Biochemist: What are the two sequences?

Structural biologist: The target is a penicillinase repressor from Planctomycetaceae: MPPKQYHVTDTELLVLQVLWERSRATTREVCDEIYPEGSTSQYYTVQKLLERLESRNCVERDRSQRVHIFSATIDRETLIQERLRGLSDSLCGGSVIPMLTGLIQMRRWTTAEQKQLNQLLEEVSGKKSKRN

The starting binder is a nanobody: QVQLQQSGGGLVQAGGSLRLSCAASGRTSRIATTGWFRQAPGKEREFVGGINIRFGITTYADSVRGRFTISRDDAKATVYLQMNSLKPEDTAVYYCATKVRDYSGGEEELTRIWGQGTQVTVSS

Predicted structure:
Amino acid sequence: MPPKQYHVTDTELLVLQVLWERSRATTREVCDEIYPEGSTSQYYTVQKLLERLESRNCVERDRSQRVHIFSATIDRETLIQERLRGLSDSLCGGSVIPMLTGLIQMRRWTTAEQKQLNQLLEEVSGKKSKRN
Amino acid sequence: QVQLQQSGGGLVQAGGSLRLSCAASGRTSRIATTGWFRQAPGKEREFVGGINIRFGITTYADSVRGRFTISRDDAKATVYLQMNSLKPEDTAVYYCATKVRDYSGGEEELTRIWGQGTQVTVSS
Repeated sequence: MPPKQYHVTDTELLVLQVLWERSRATTREVCDEIYPEGSTSQYYTVQKLLERLESRNCVERDRSQRVHIFSATIDRETLIQERLRGLSDSLCGGSVIPMLTGLIQMRRWTTAEQKQLNQLLEEVSGKKSKRN
Repeated sequence: QVQLQQSGGGLVQAGGSLRLSCAASGRTSRIATTGWFRQAPGKEREFVGGINIRFGITTYADSVRGRFTISRDDAKATVYLQMNSLKPEDTAVYYCATKVRDYSGGEEELTRIWGQGTQVTVSS
């Protein structure tokens, strides 16, 4: 039953970022985090965004209390992968290598980041040499 | 533990411009939004406009849309309100206010901190 291969709009991403940071939030709490005044029209805009995300299985709603509480069901890593796939398809001919090359060349990497990257490459390739 | 310092008010002729500043100090990384409010004599305080710091989204009350612009300087932790085409009905005390994230109760709460206010007077 997984929700696959759908585009999250930039405004829906704002809502997801609040949910990832707070773990659980009401519509009012999301609205107040995003907007300085949090007007009635902004509240209903946020409610519609939450409902669209819910319909696409990116968010779930706990209806057990009077005020409904939302939480994200899609994680940040999954959404990053989907965004990168779309970018790869549109700009890189479906290859991820030009994007990886660009990212690696844009900045210096800490020793910790290098270690994480190497570990990820080993996991992806299935290469885990046993050493004694 | 955020403090706000306002500056930039004063007297200006109708049609003129002023720029208000709202400089934050303290734990400024905790600021979620900054808003501008105004209160004319005998009236309730009303929202003028504001900005979400993380996402850069600005909003404006209908009465100032197109005439006022909010900008920021993140290095100075300062938000500006550029007021153009000023009208006598814009005369008010202007306040900046921030919503600040507070985690002391175990969950995130937003608390609002107010600046001291600055008088803007628009003469005909």

Biochemist: Where do they meet?

Structural biologist: At a helical patch of the target that includes hydrophobic Leu14 and Ile34 and acidic Glu21, Asp32 and Glu33, and at its loop of Tyr35, Pro36 and Glu37. Every change is in the nanobody, which is numbered sequentially rather than by an antibody scheme. All structures and outcomes here are predicted by computer, not measured.

Biochemist: What about lysine in place of Ala32, with phenylalanine in place of Lys99?

Structural biologist: Ala32, in CDR1, grazes target Glu33. Lys99, in CDR3, forms a salt bridge with target Asp32 and hydrogen-bonds to the target loop's backbone. The calculation strongly disfavors the pair. No reliable pose emerges; losing lysine's polar contacts is a plausible cause.

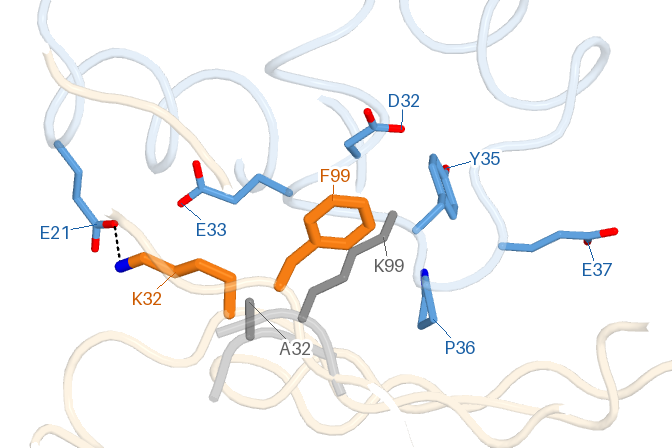
Phenylalanine replacing Lys99 and lysine replacing Ala32 near target Asp32, Glu33 and Pro36, with old side chains gray, new ones orange and target residues blue. Dashes in these pictures mark polar contacts in a single prediction; the text follows the consensus of the predictions, so the two can differ.

Biochemist: And phenylalanine in place of both Gly50 and Arg54?

Structural biologist: In CDR2, Gly50 brushes target Pro36, and Arg54 pairs with target Glu21. Computed binding falls sharply, and the nanobody cannot be placed with confidence. Either crowding or the loss of the charge pair could be responsible.

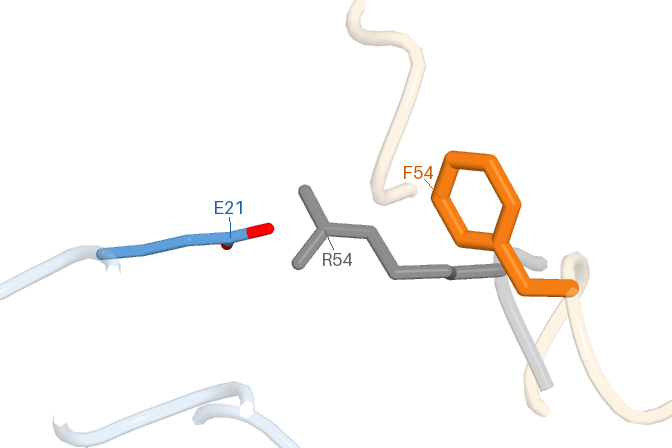
Phenylalanine replacing Arg54 near target Glu21, overlaid on the earlier design's pose.

Biochemist: Aspartate in place of Ala32, and serine in place of Thr59?

Structural biologist: Ala32 borders target Glu33, while Thr59, in CDR2, rests against target Tyr35. This step is expected to hurt. Serine hydrogen-bonds to target Gln42 and the Pro36 backbone, but aspartate finds no steady partner, and binder Lys99 loses its salt bridge and backbone bonds. Perhaps the added acid diverts that lysine.

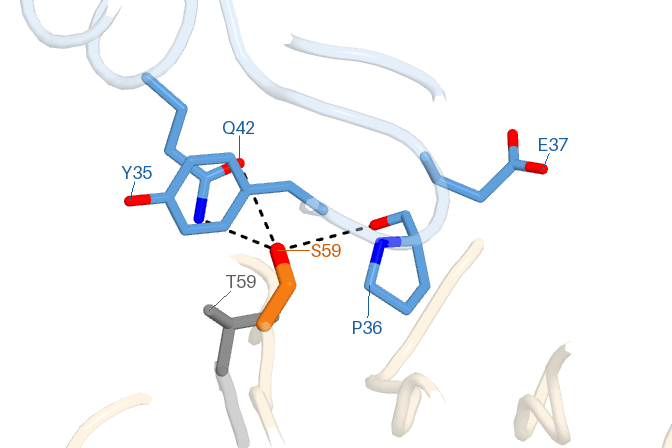
Serine replacing Thr59 near target Tyr35, Pro36 and Gln42.

Biochemist: What does leucine in place of Ile57 do?

Structural biologist: Ile57, in CDR2, lies against target Leu14. The calculation favors the change, so it enters the running best. Leucine reaches target Tyr35 as well as Leu14, suggesting that branching farther from the backbone suits this hydrophobic patch.

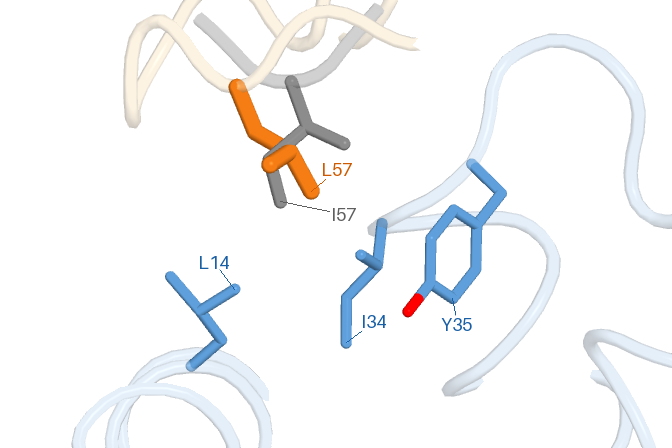
Leucine replacing Ile57 near target Leu14, Ile34 and Tyr35.

Biochemist: How about leucine in place of Phe55, phenylalanine in place of Leu57 and arginine in place of Lys99?

Structural biologist: Phe55, in CDR2, touches target Leu14 and Gln17; Leu57 spans target Leu14 and Tyr35; Lys99 holds target Asp32 and the loop. Computed binding goes down. Position 57 gains target Ile34, but position 55 loses target Gln17. Arginine keeps the salt bridge while losing the backbone bonds to target Asp32 and Tyr35. Its broader tip may fit less well, though no change is isolated.

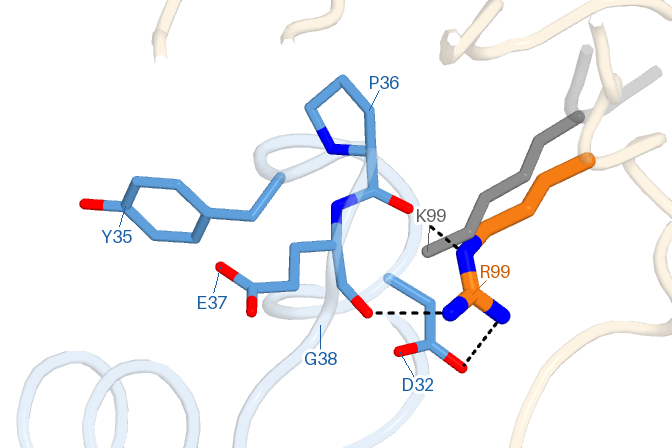
Arginine replacing Lys99 near target Asp32, Tyr35 and Pro36.

Biochemist: Serine in place of Thr34, with lysine in place of Arg101?

Structural biologist: Thr34, in CDR1, skims target Pro36, and Arg101, in CDR3, forms a salt bridge with target Glu33. The pair is expected to help, and both are carried forward. Those contacts persist, and the binder's framework Phe47 regains contact with target Pro36. Such similar contacts leave the gain largely unexplained.

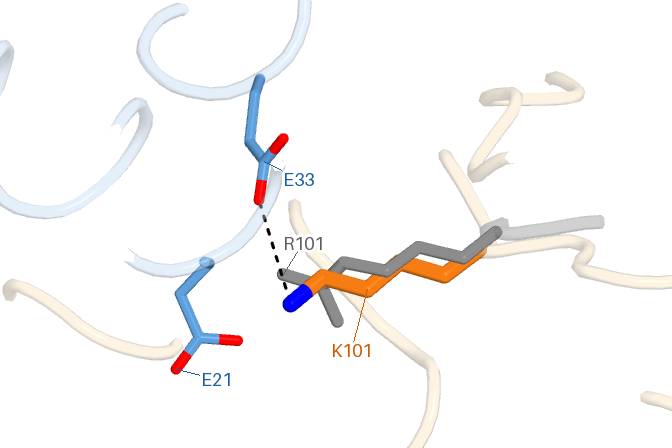
Lysine replacing Arg101 near target Glu21 and Glu33.

Biochemist: And tyrosine in place of Leu57?

Structural biologist: In the running best, Leu57 leans on target Tyr35. Computed binding drops steeply. Tyrosine touches the same residue, so the contacts give no explanation; its long, rigid, polar-tipped side chain may be hard to accommodate.

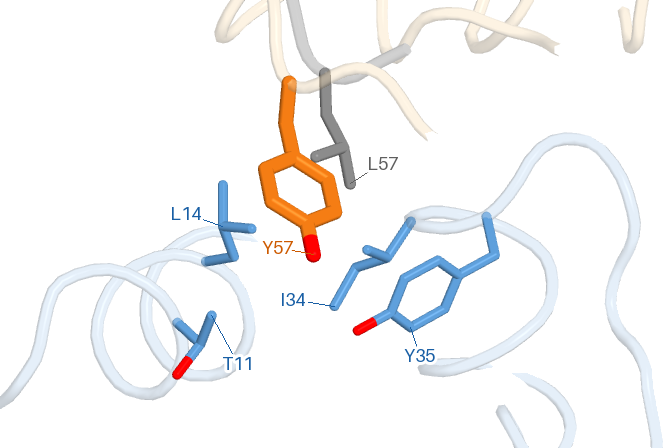
Tyrosine replacing Leu57 near target Leu14, Ile34 and Tyr35.

Biochemist: What about tyrosine in place of Glu108?

Structural biologist: Glu108, in CDR3, forms a salt bridge with target Arg22 but sits near the like charge of target Glu33. Computed binding stays about level, so the running best keeps glutamate. Tyrosine lies against target Glu21, Arg22 and Glu33, hydrogen-bonding to Glu33. New contacts and relief from repulsion may just offset the lost salt bridge.

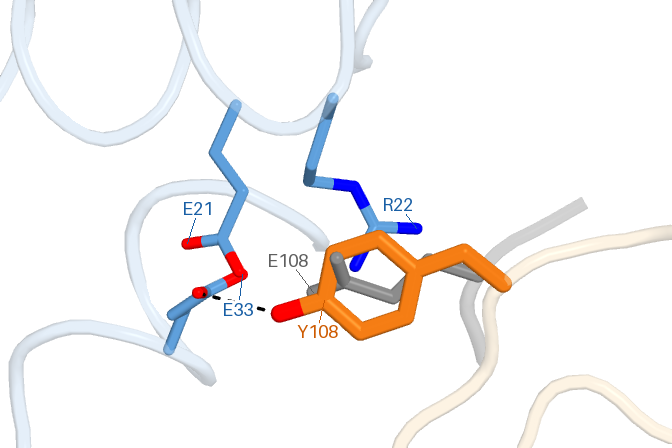
Tyrosine replacing Glu108 near target Glu21, Arg22 and Glu33.

Biochemist: Glycine in place of Lys99?

Structural biologist: Lys99 bonds to the backbone of target Asp32, Tyr35 and Pro36, besides pairing with Asp32's charge. The change is expected to hurt badly. Glycine makes no lasting target contact. Since this change stands alone, it points to lysine as an anchor, though glycine may also loosen CDR3.

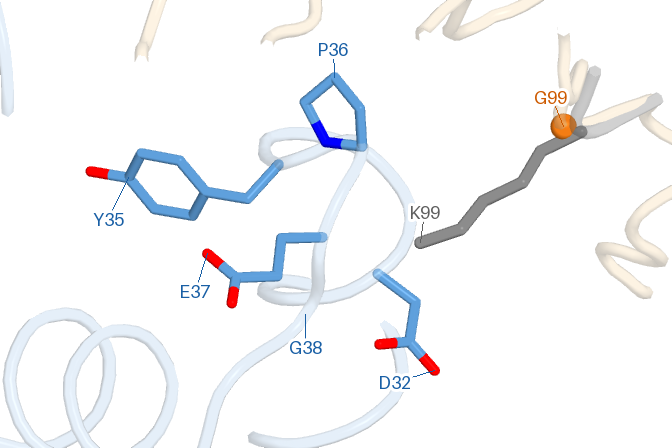
Glycine replacing Lys99 near target Asp32, Tyr35 and Pro36.

Biochemist: How about glycine in place of Phe55, glutamate in place of Ser104 and tyrosine in place of Glu108?

Structural biologist: Phe55 now covers target Leu14, Gln17 and Val18; Ser104, in CDR3, has no steady target partner; Glu108 sits by target Arg22 and Glu33. Computed binding goes up, and all three join the running best.

Binder Tyr108 hydrogen-bonds to target Glu21 and Glu33, while position 104 stays unengaged. Glycine hardly reaches the target, but binder Asn52 and Leu57 gain target Leu14, and binder Arg54 gains target Gln17. Removing the ring may let these neighbors settle closer, although binder Lys99 loses its salt bridge. No single change can take the credit.

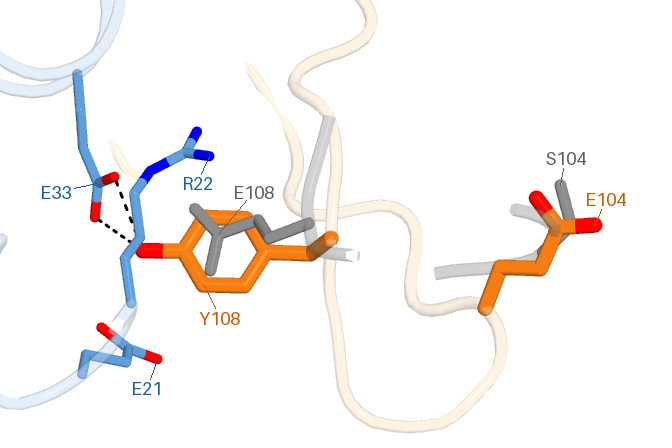
Tyrosine replacing Glu108 and glutamate replacing Ser104, with target Glu21, Arg22 and Glu33.

Biochemist: Isoleucine in place of Leu57, with arginine in place of Lys101?

Structural biologist: Leu57 contacts target Leu14 and Tyr35, and Lys101 now bridges target Glu21 and Glu33. The calculation disfavors this return to the starting residues. Arginine keeps the salt bridges, but isoleucine loses target Tyr35, and binder Tyr108 loses hydrogen bonds to target Glu21 and Arg22. Shape seems to matter even when charge and hydrophobicity are preserved.

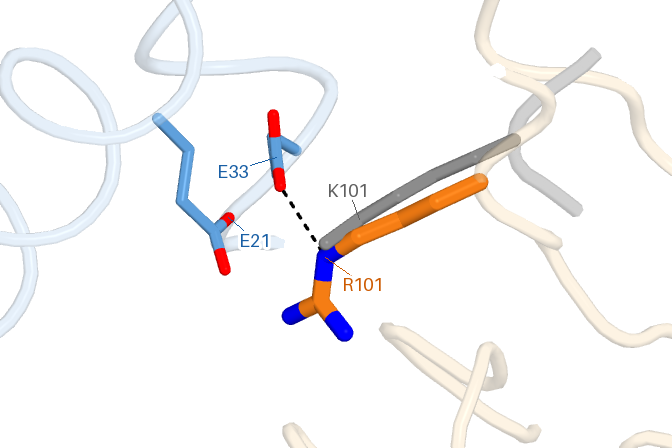
Arginine replacing Lys101 near target Glu21 and Glu33.

Biochemist: And methionine in place of Leu57?

Structural biologist: Leucine sits against target Leu14 and Tyr35. Computed binding is essentially unchanged, and leucine stays. Methionine reaches the same partners, probably because its flexible nonpolar chain can fill a similar space.

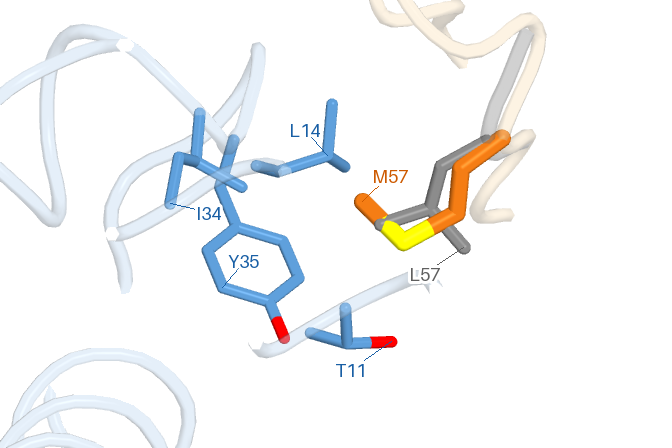
Methionine replacing Leu57 near target Leu14, Ile34 and Tyr35.

Biochemist: What of phenylalanine in place of Ala32, leucine in place of Gly50 and methionine in place of Arg112?

Structural biologist: Ala32 and Gly50 lightly touch target Glu33 and Pro36, respectively, while Arg112, in CDR3, hydrogen-bonds to that proline's backbone. This step is heavily disfavored by the calculation. With no trustworthy pose, added bulk and the missing hydrogen-bond donor both remain suspects.

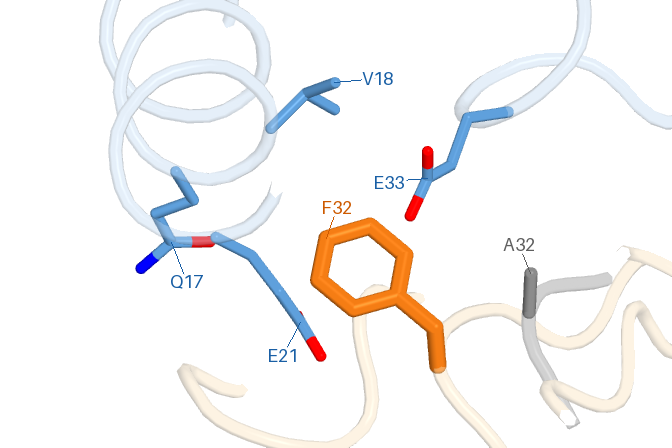
Phenylalanine replacing Ala32 near target Gln17, Val18, Glu21 and Glu33.

Biochemist: Lysine in place of Asn52, and histidine in place of Tyr108?

Structural biologist: Asn52, in CDR2, touches target Leu14 and Ile34 and bonds to the latter's backbone. Tyr108 engages target Glu21, Arg22 and Glu33. Computed binding goes far down. Lysine keeps the packing without the backbone bond, and histidine lacks tyrosine's hydrogen bonds to the glutamates. Binder Tyr103 also loses its bond to target Glu21. A disrupted hydrogen-bond network is the likely cost.

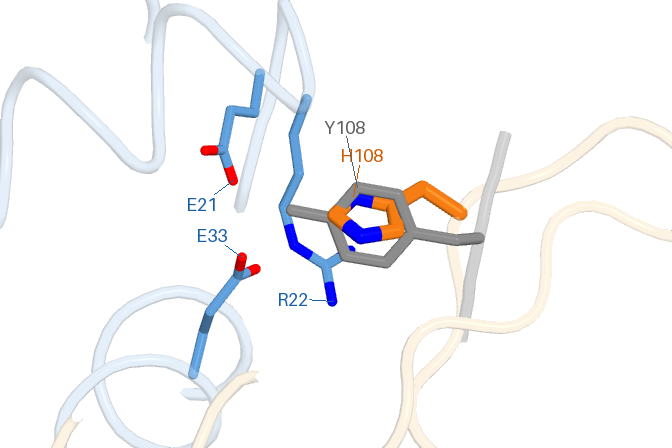
Histidine replacing Tyr108 near target Glu21, Arg22 and Glu33.

Biochemist: And proline in place of Ala32, phenylalanine in place of Ile51 and isoleucine in place of Leu57?

Structural biologist: Ala32 grazes target Glu33; Ile51, in CDR2, scarcely meets target Pro36; Leu57 contacts target Leu14 and Tyr35. The combination is expected to hurt greatly. Positions 51 and 57 keep their contacts, and proline has no stable one. Binder Asn52, Thr59 and Lys101 each lose some packing, so proline or the bulky ring may distort the binding loops.

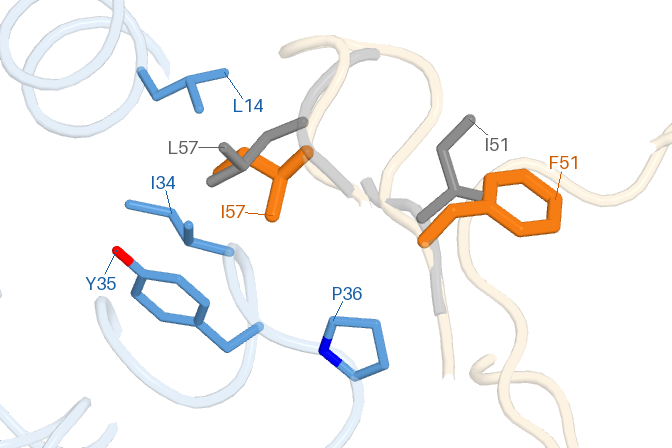
Isoleucine replacing Leu57 and phenylalanine replacing Ile51, with target Leu14, Tyr35 and Pro36.

Biochemist: Which design comes out best overall?

Structural biologist: The nanobody carrying Ser34, Gly55, Leu57, Lys101, Glu104 and Tyr108. Its computed binding is far better than the start's, and its interface is confidently predicted. Its sequence is: QVQLQQSGGGLVQAGGSLRLSCAASGRTSRIATSGWFRQAPGKEREFVGGINIRGGLTTYADSVRGRFTISRDDAKATVYLQMNSLKPEDTAVYYCATKVKDYEGGEYELTRIWGQGTQVTVSS

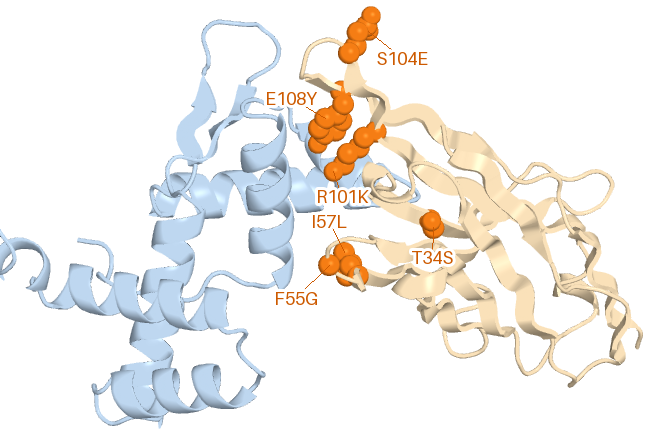
The final complex, with the target pale blue, the binder pale orange and side chains that differ from the start as orange spheres.

Biochemist: So what does this target want from a binder?

Structural biologist: The predictions favor hydrogen bonds to the target's exposed backbone, from binder Lys99, Asn52 and Arg112, with the clearest evidence for Lys99. Binder Thr33 and Phe47 sit against target Pro36. Toward target Glu21 and Glu33, the favored binder presents positive Arg54 and Lys101 and the hydrogen-bond donors Tyr103 and Tyr108, though Tyr108 alone is neutral. Against target Leu14 and Tyr35, the calculation prefers leucine or methionine at binder position 57.

It argues against tyrosine at 57 and glycine at 99. More tentatively, because these changes come in combinations, it disfavors enlarging binder Ala32 or Gly50, or replacing binder Asn52, Arg54 or Arg112.